An arginine just ahead of a run of three glycines is the most distinctive residue of this site on a bacterial alanine--tRNA ligase. It offers a long, charged side chain beside a stretch of bare backbone. The binder is an antibody Fv. All structures and outcomes here come from prediction rather than measurement, and real binding may differ.

Target sequence, possibly a single domain: MLVLVAAIGDKVNVLVASKTKDVHAGNLVKELAPIVDGRGGGKPDMAMAGGSNQAKIQELLEAVAGKL

Starting Fv: VH: QVQLQESGPGLVKPSETLSLTCTVSGGSISSGGDLWGWIRQPPGKGLEWIGSIFSSGLTYYNPSLKSRVTISVDTSKNQFSLKMNSMTAADTAVYYCARDHDRTDPDDGYYYIGIFDYWGQGTLVTVSS VL: QSALTQPPSVSGAPGQRVAISCTGSSAKIFVVWAVHWYQQLPRTAPKLLIYGENKRPSGVPDRFSGSQSGTSASLVITGLQPEDEADYFCQSNDNFDQYAVFGTGTKVTVL

Predicted starting complex, target first:
């Protein structure tokens, strides 16, 4: 599982890629996106979200660590 | 069955502010995690998304309109609203409200976003002196 | 800013097959985001026809089908009927900004 988080301008971009059946990328993005005041979705193997709350990026990363 | 109905004035003078309200029935704005959207269509032309709002107040706007648009929600009245400043003749259009629905499809497991599955009838707004 | 381009019109006789293309400026829209399709009968609101590239909501006949590949999506109507005369719009979301983009629209005429 790969989670990429980037602060670009005043936005947060999130990409989730997964090759494991244990992690559905779209469902993970559904759970993570609200942390950064965002919305996102996608396929089981790849999903993306965009948000606006850059101050919450570390909280998002900690939430990802808790899912592993 | 979710139903949506637009209300507001059909005539707006140039430079003035449009104010529209959408009343939702047959379901609650505050449940289900859906967004509530505004879409417009100039006569004989295509559809333009204006913006969508969660019941929490978190809002997404079309970047070409963002500087003059405000969408708000009133969960106690089961309504959401559009304000658009500085109206011009180019803003003459039918204005629709719609549910902006996200769902995981049970057959392929994909999480789809931005499905406008319920629409109001639309209300014509004319910008004229 | 992104646009989804559709042919302005297509036509066919009853029983024929017509196809409507929807072409985006970025392949990312079609790799991650699915395209949805709407039917707008004359002087009515749009109605959801296809979601998630190829999923038909309850009540939509199986003569309507959708597909996506690369930078393009397609809506196909087989067995064209007079009641299919309408405007058709594709729609998807743009990248990380999470806003909806509608196609330019296609008028289907039944001859």
């Amino acid at each position: 599982m790969l989670v990429l988080v980037a602060a670009i301008g005043d936005k947060v971009n999130v990409l989730v890629a997964s090759k494991t059946k244990d992690v559905h990328a779209g469902n993970l993005v559904k759970e993570l996106a609200p942390i950064v005041d965002g919305r996102g979705g996608g396929k089981p193997d790849m999903a993306m979200a965009g948000g606006s709350n850059q101050a919450k990026i570390q909280e998002l990363l900690e939430a990802v660590a808790g899912k592993l | 069955q979710v139903q949506l109905q637009e209300s507001g004035p059909g005539l707006v003078k140039p430079s003035e502010t449009l104010s529209l309200t959408c009343t939702v029935s047959g379901g609650s704005i505050s449940s289900g995690g859906d967004l509530w959207g505004w879409i417009r269509q100039p006569p004989g032309k295509g559809l333009e998304w204006i913006g969508s709002i969660f019941s929490s107040g978190l809002t997404y706007y079309n970047p070409s309109l963002k500087s003059r648009v405000t969408i708000s929600v009133d969960t106690s009245k089961n309504q959401f609203s559009l304000k658009m400043n500085s109206m011009t003749a180019a803003d003459t259009a039918v204005y629709y409200c719609a549910r902006d629905h996200d769902r995981t499809d049970p057959d392929d497991g994909y999480y789809y976003i931005g499905i406008f599955d319920y629409w109001g009838q639309g209300t014509l707004v004319t910008v004229s002196s | 800013q992104s646009a989804l381009t559709q042919p302005p019109s297509v036509s066919g006789a009853p029983g024929q097959r017509v196809a409507i293309s929807c072409t985006g400026s970025s392949a990312k829209i079609f790799v991650v985001w699915a395209v949805h399709w709407y039917q707008q009968l004359p002087r009515t609101a749009p109605k959801l026809l296809i979601y998630g590239e190829n999923k038909r909501p309850s009540g939509v006949p199986d003569r309507f089908s959708g597909s996506q590949s690369g930078t393009s999506a397609s809506l196909v109507i087989t067995g064209l009927q007079p009641e299919d005369e309408a405007d058709y719009f594709c729609q998807s979301n743009d990248n990380f900004d999470q806003y909806a983009v509608f196609g330019t629209g296609t008028k289907v005429t039944v001859l």

H: and L: mark the binder's heavy and light chains, and residues without a prefix belong to the target. Numbering is sequential along each chain. Each step mutates the reference, the best design so far, and is compared with it.

## Step 1: H:Leu58

H:p.Leu58Thr replaces a CDR-H2 leucine that rests against Asp37. The modelled interaction is about as strong as before, and the reference stays. Threonine only grazes Asp37, which suggests that this packing contributes little.

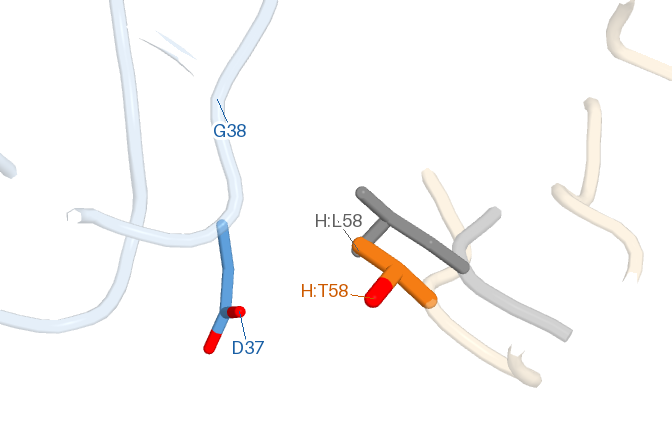
H:p.Leu58Thr beside Asp37 and Gly38, with the old side chain gray, the new one orange and target residues blue. These views use one predicted model apiece and draw its polar contacts as dashes; the discussion ignores those that don't recur across predictions.

## Step 2: H:Gly114

H:p.Gly114Trp adds a large ring where CDR-H3 scarcely reaches Arg39. The variant ties with the reference in silico and is not kept. Tryptophan lies against Arg39 and CDR-L3 gains hydrogen bonds to the Gly50 backbone, so there appears to be room, but the added contacts bring no clear benefit.

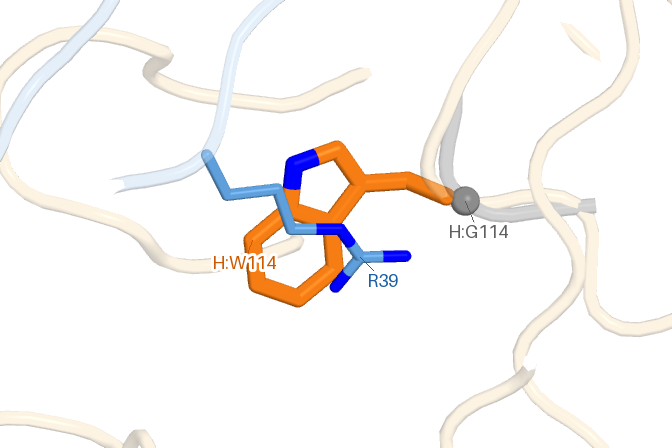
H:p.Gly114Trp next to Arg39.

## Step 3: H:Asp100

H:p.Asp100Ser removes a CDR-H3 carboxylate that forms a salt bridge with Arg39. Predicted strength holds level, and the reference is unchanged. Serine hardly meets the arginine. The bridge may be dispensable because H:Asp102 also pairs with Arg39.

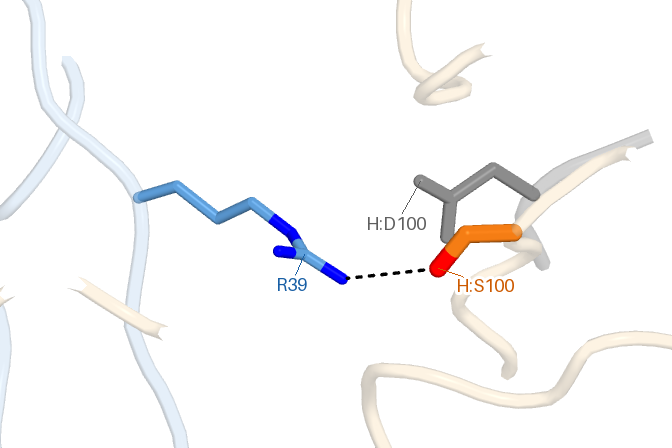
H:p.Asp100Ser next to Arg39.

## Step 4: H:Asp100 and L:Gln98

H:p.Asp100Gln neutralizes the same salt-bridge partner, while L:p.Gln98Trp replaces a CDR-L3 glutamine that lies against Arg39 and hydrogen-bonds to its backbone. The pair underperforms in silico and is dropped. The Fv cannot be placed reliably, leaving no new contacts to interpret. Since serine is tolerated at H:100, suspicion falls on the bulky tryptophan, although neither mutation is tested alone.

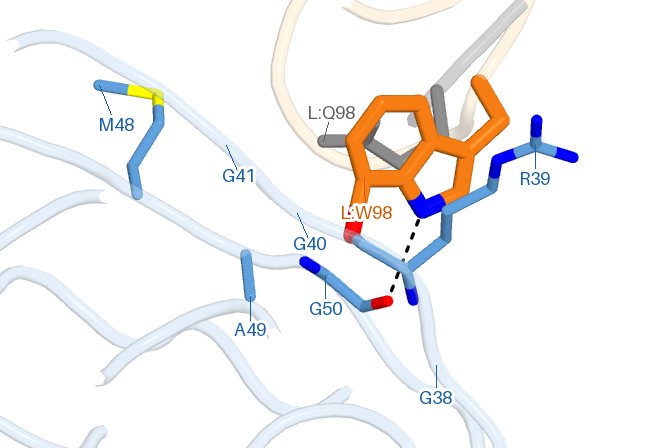
L:p.Gln98Trp with Gly38 to Gly41 and Met48 to Gly50.

## Step 5: L:Trp33

L:p.Trp33Asn shrinks a CDR-L1 residue that covers Gly40, Gly41 and Met48. The modelled interaction gets stronger, and this variant becomes the reference. Asparagine only brushes Gly41, while L:Gln98 settles against Gly40 and gives up its bond to the Arg39 backbone. Removing the indole may let neighbouring loops fit the glycine strand better, but the contacts alone do not explain the gain.

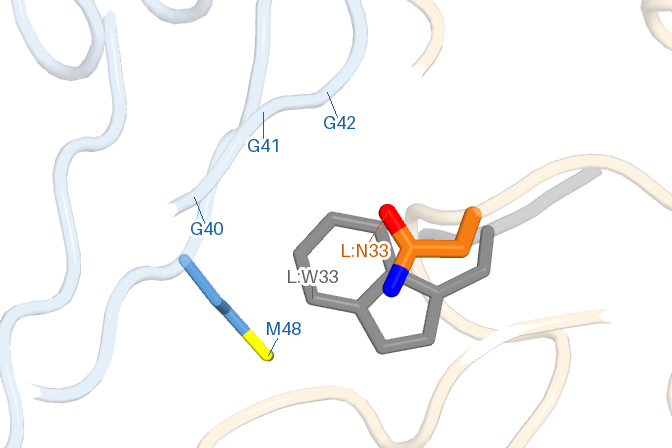
L:p.Trp33Asn with Gly40, Gly41, Gly42 and Met48.

## Step 6: H:Tyr111 and L:Phe96

H:p.Tyr111Met changes a CDR-H3 residue that contacts Gly26, Lys30, Gly40 and Gly41 and pairs backbone to backbone with Gly42. L:p.Phe96Arg changes one that sits against Asn13 and Met48 and pairs likewise with Gly50. Together they make the modelled interaction much weaker, and neither is kept.

Methionine retains most of the tyrosine's contacts, whereas arginine loses Met48 and the Gly50 bond and only skims Asn13. Putting a charge where a ring meets methionine is the likelier cause, though the two mutations are not separated.

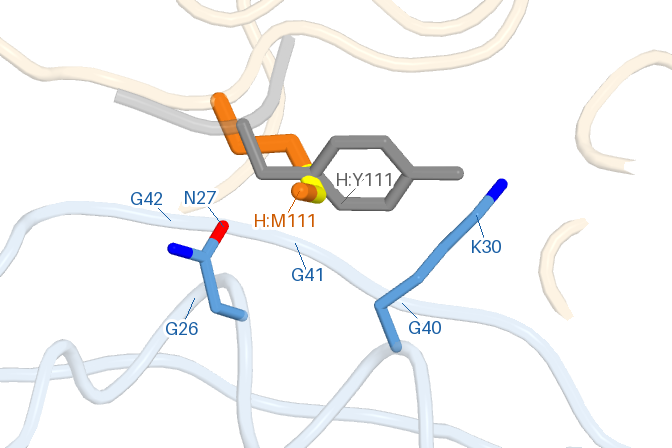
H:p.Tyr111Met with Gly26, Asn27, Lys30 and Gly40 to Gly42.

## Step 7: H:Tyr111

H:p.Tyr111Asn puts a small amide in place of the ring between the Gly26 and Lys30 helix face and the glycine strand. It outperforms the reference in silico and is carried forward. Asparagine gives up Gly40, keeps the Gly42 backbone pairing and hydrogen-bonds to both the side chain and backbone of Asn27. These polar contacts plausibly account for the gain. Elsewhere, L:Asp97 trades its Lys11 salt bridge for a hydrogen bond to Asn13, and H:Lys66 comes near the like-charged Lys11.

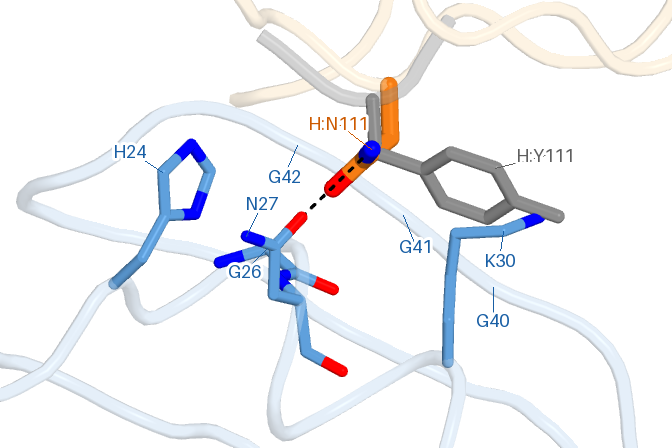
H:p.Tyr111Asn with Gly26, Asn27, Lys30 and Gly40 to Gly42.

## Step 8: H:Leu35 and H:Asp100

H:p.Leu35Phe enlarges a CDR-H1 side chain resting on Arg39, and H:p.Asp100Gly removes a salt bridge to that arginine. The modelled interaction gets far weaker, so the reference stands. Phenylalanine still meets Arg39, but glycine makes no lasting contact, and H:Tyr60 loses its bonds to the Arg39 and Gly50 backbones. Crowding by the ring, a looser CDR-H3, or both could disturb the arginine's surroundings.

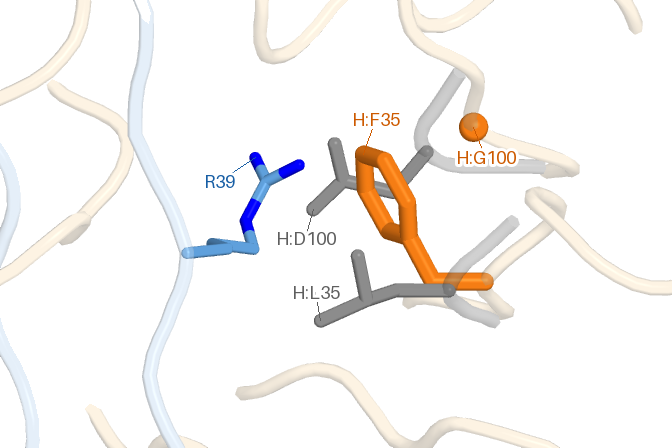
H:p.Leu35Phe and H:p.Asp100Gly around Arg39.

## Step 9: H:Asn111 and L:Gln98

H:p.Asn111Tyr reverts the residue bonded to Asn27, and L:p.Gln98Phe replaces a glutamine that now touches Gly40 and bonds to the Met48 backbone. This combination underperforms by a wide margin in silico and is discarded. Phenylalanine spreads over Arg39, Gly40 and Met48 to Gly50, yet the Asn27 and Met48 hydrogen bonds disappear, as do those from H:Tyr60 and L:Phe96 to Gly50. The reversion undoes step 7, and the size of the drop suggests a further cost from the phenylalanine.

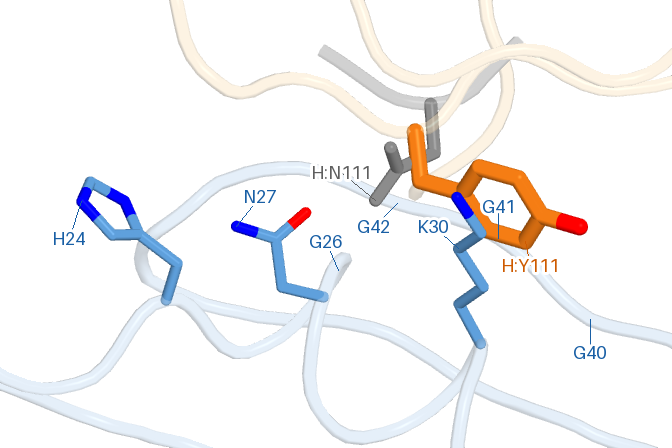
H:p.Asn111Tyr with Gly26, Asn27, Lys30 and Gly40 to Gly42.

## Step 10: L:Tyr99

L:p.Tyr99Phe takes the hydroxyl from a CDR-L3 tyrosine that hydrogen-bonds to Lys11. Little changes in predicted strength, and tyrosine stays. Phenylalanine keeps only a glancing contact, so the bond seems to be worth little, perhaps because water can satisfy the lysine instead.

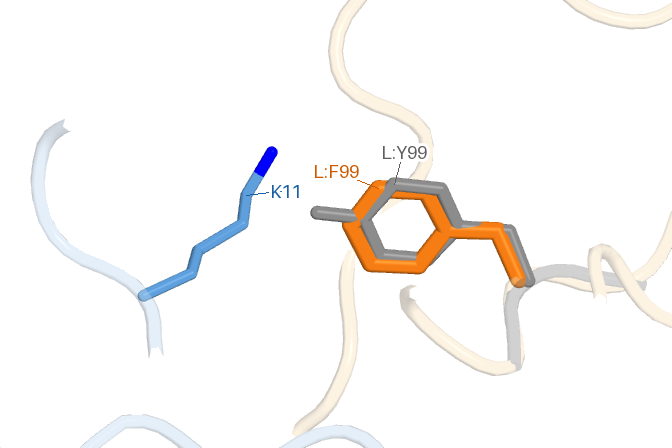
L:p.Tyr99Phe beside Lys11.

## Step 11: H:Tyr110

H:p.Tyr110Phe makes the same trim where CDR-H3 leans on Lys43 and Pro44. The variant matches the reference in silico without replacing it. Phenylalanine preserves both contacts, implying that the hydroxyl is unnecessary.

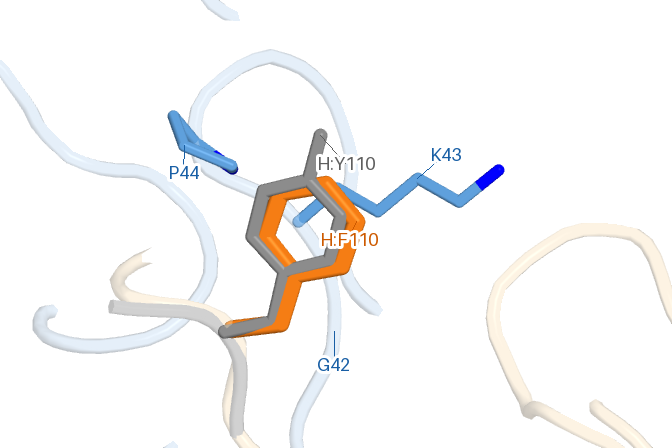
H:p.Tyr110Phe with Gly42, Lys43 and Pro44.

## Step 12: H:Ile113

H:p.Ile113Asp puts a charge at a CDR-H3 position in light contact with Arg39, Gly40 and Gly41. A much weaker modelled interaction results, and isoleucine is retained. Both the new aspartate and H:Asp102 form salt bridges with Lys30, but H:Phe54 leaves Arg39 and H:Tyr60 loses its Gly50 bond. The cost of stripping water from a carboxylate, or the shift around Arg39, may outweigh the new charge pairs.

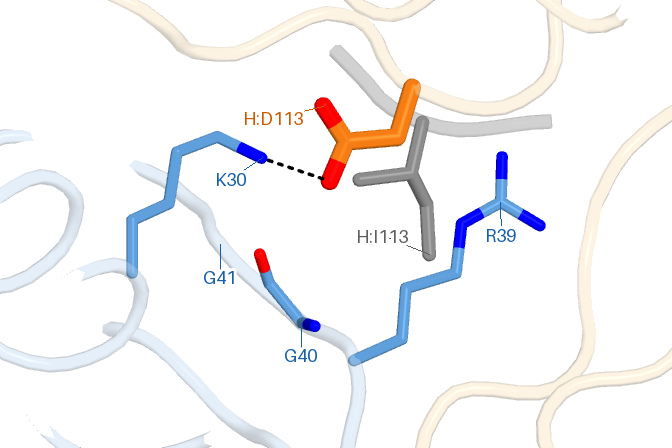
H:p.Ile113Asp with Lys30, Arg39, Gly40 and Gly41.

## Step 13: H:Asn111

H:p.Asn111Phe exchanges the amide bonded to Asn27 for a nonpolar ring. The modelled interaction gets weaker, and asparagine stays. Phenylalanine reproduces the earlier tyrosine contacts, including the Gly42 pairing, without bonding to Asn27, and L:Asp97 loses its Asn13 bond. Both aromatics trail asparagine, which supports the idea that polar contact matters more here than covered surface.

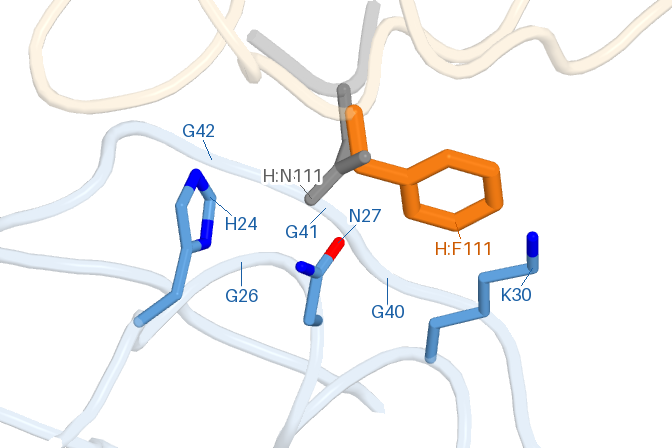
H:p.Asn111Phe with Gly26, Asn27, Lys30 and Gly40 to Gly42.

## Step 14: H:Tyr60

H:p.Tyr60Gln replaces a CDR-H2 tyrosine that flanks Arg39 and bonds to the backbones of Arg39 and Gly50. In silico the result is a draw, and the reference remains. Glutamine hydrogen-bonds to Arg39 itself and L:Gln98 gains contact with Ala49, which may offset what the tyrosine provides.

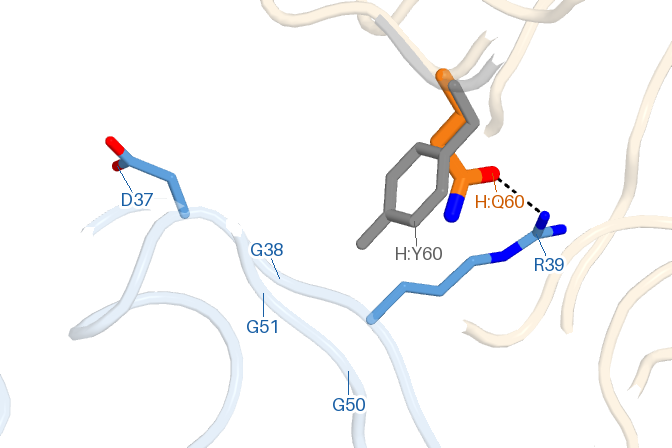
H:p.Tyr60Gln with Asp37 to Arg39, Gly50 and Gly51.

## Step 15: H:Thr104 and H:Tyr110

H:p.Thr104Tyr enlarges a CDR-H3 residue that just reaches Lys30, and H:p.Tyr110Asn removes the ring lying on Lys43 and Pro44. The double mutant outperforms the reference in silico and takes its place. The new tyrosine brushes His24 and Asn27, and the asparagine keeps only Lys43. H:Asp102 gains a salt bridge with Lys30 and H:Tyr60 meets Gly38, while H:Asn111 loses its bond to the Asn27 backbone. The benefit may come from the loop resettling, and neither mutation can be credited alone.

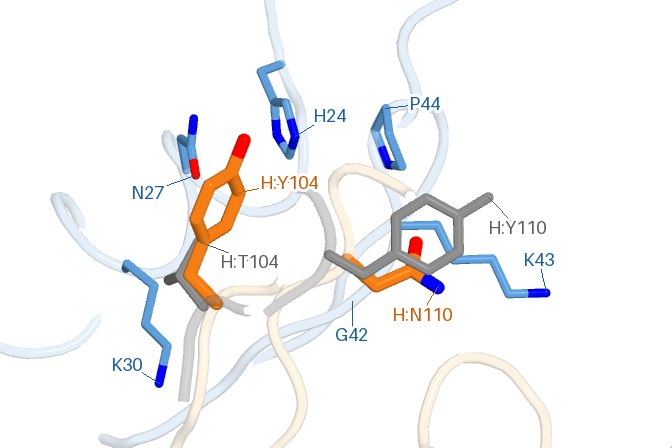
H:p.Thr104Tyr and H:p.Tyr110Asn with His24, Asn27, Lys30 and Gly42 to Pro44.

## Step 16: H:Leu35 and L:Phe96

H:p.Leu35Asp charges a position that rests against Arg39. L:p.Phe96His alters a residue that lies on Asn13 and Met48 and bonds to Asn13 through its backbone. The modelled interaction becomes far weaker, and both are rejected. No dependable arrangement of the complex emerges, so loss of nonpolar packing at either position is only a possible explanation.

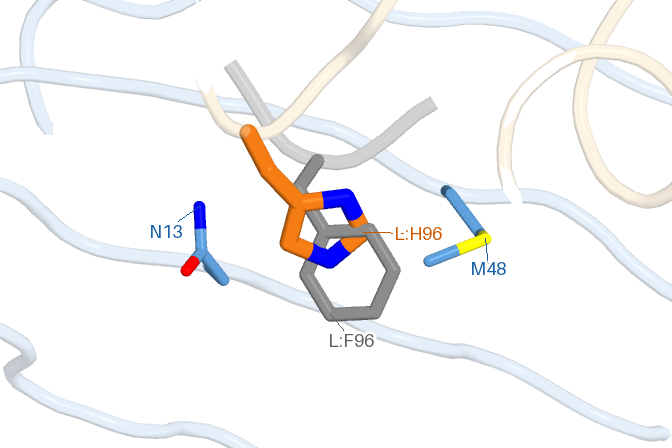
L:p.Phe96His with Asn13 and Met48, the variant laid onto the earlier design's pose.

## The resulting design

The best design is that of step 15, carrying L:p.Trp33Asn, H:p.Tyr111Asn, H:p.Thr104Tyr and H:p.Tyr110Asn. It far outperforms the starting Fv in silico, and its interface is predicted with confidence.

Final Fv: VH: QVQLQESGPGLVKPSETLSLTCTVSGGSISSGGDLWGWIRQPPGKGLEWIGSIFSSGLTYYNPSLKSRVTISVDTSKNQFSLKMNSMTAADTAVYYCARDHDRYDPDDGNNYIGIFDYWGQGTLVTVSS VL: QSALTQPPSVSGAPGQRVAISCTGSSAKIFVVNAVHWYQQLPRTAPKLLIYGENKRPSGVPDRFSGSQSGTSASLVITGLQPEDEADYFCQSNDNFDQYAVFGTGTKVTVL

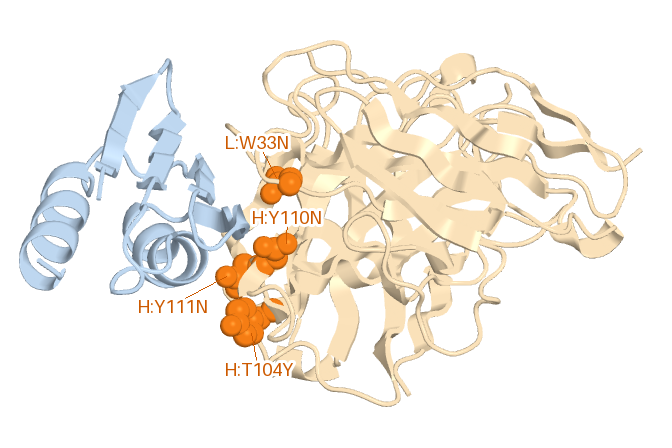
The final complex, with the target pale blue, the binder pale orange and side chains that differ from the start as orange spheres.

## What the target wants

The predictions favor surrounding Arg39 with nonpolar and aromatic side chains at H:Leu35, H:Phe54 and H:Tyr60, backed by the acids H:Asp100 and H:Asp102. Serine at H:100 or glutamine at H:60 is tolerated. Along the glycine strand they favor amides: asparagine at L:33, glutamine at L:98 bonding to the Met48 backbone, and asparagine at H:111, which bonds to Asn27 while its backbone pairs with Gly42. Met48 is covered by nonpolar side chains from L:Val31, L:Val32 and L:Phe96. Tyrosine at H:104 and asparagine at H:110 are favored as a pair, while H:58, H:114 and L:99 are indifferent to the mutations tried.

The clearest things to avoid, by these predictions, are aspartate at H:113, an aromatic ring at H:111 and tryptophan at L:33. Aromatics at L:98, polar replacements for L:Phe96 and changes to H:Leu35 also look unfavorable, although that evidence comes only from double mutants.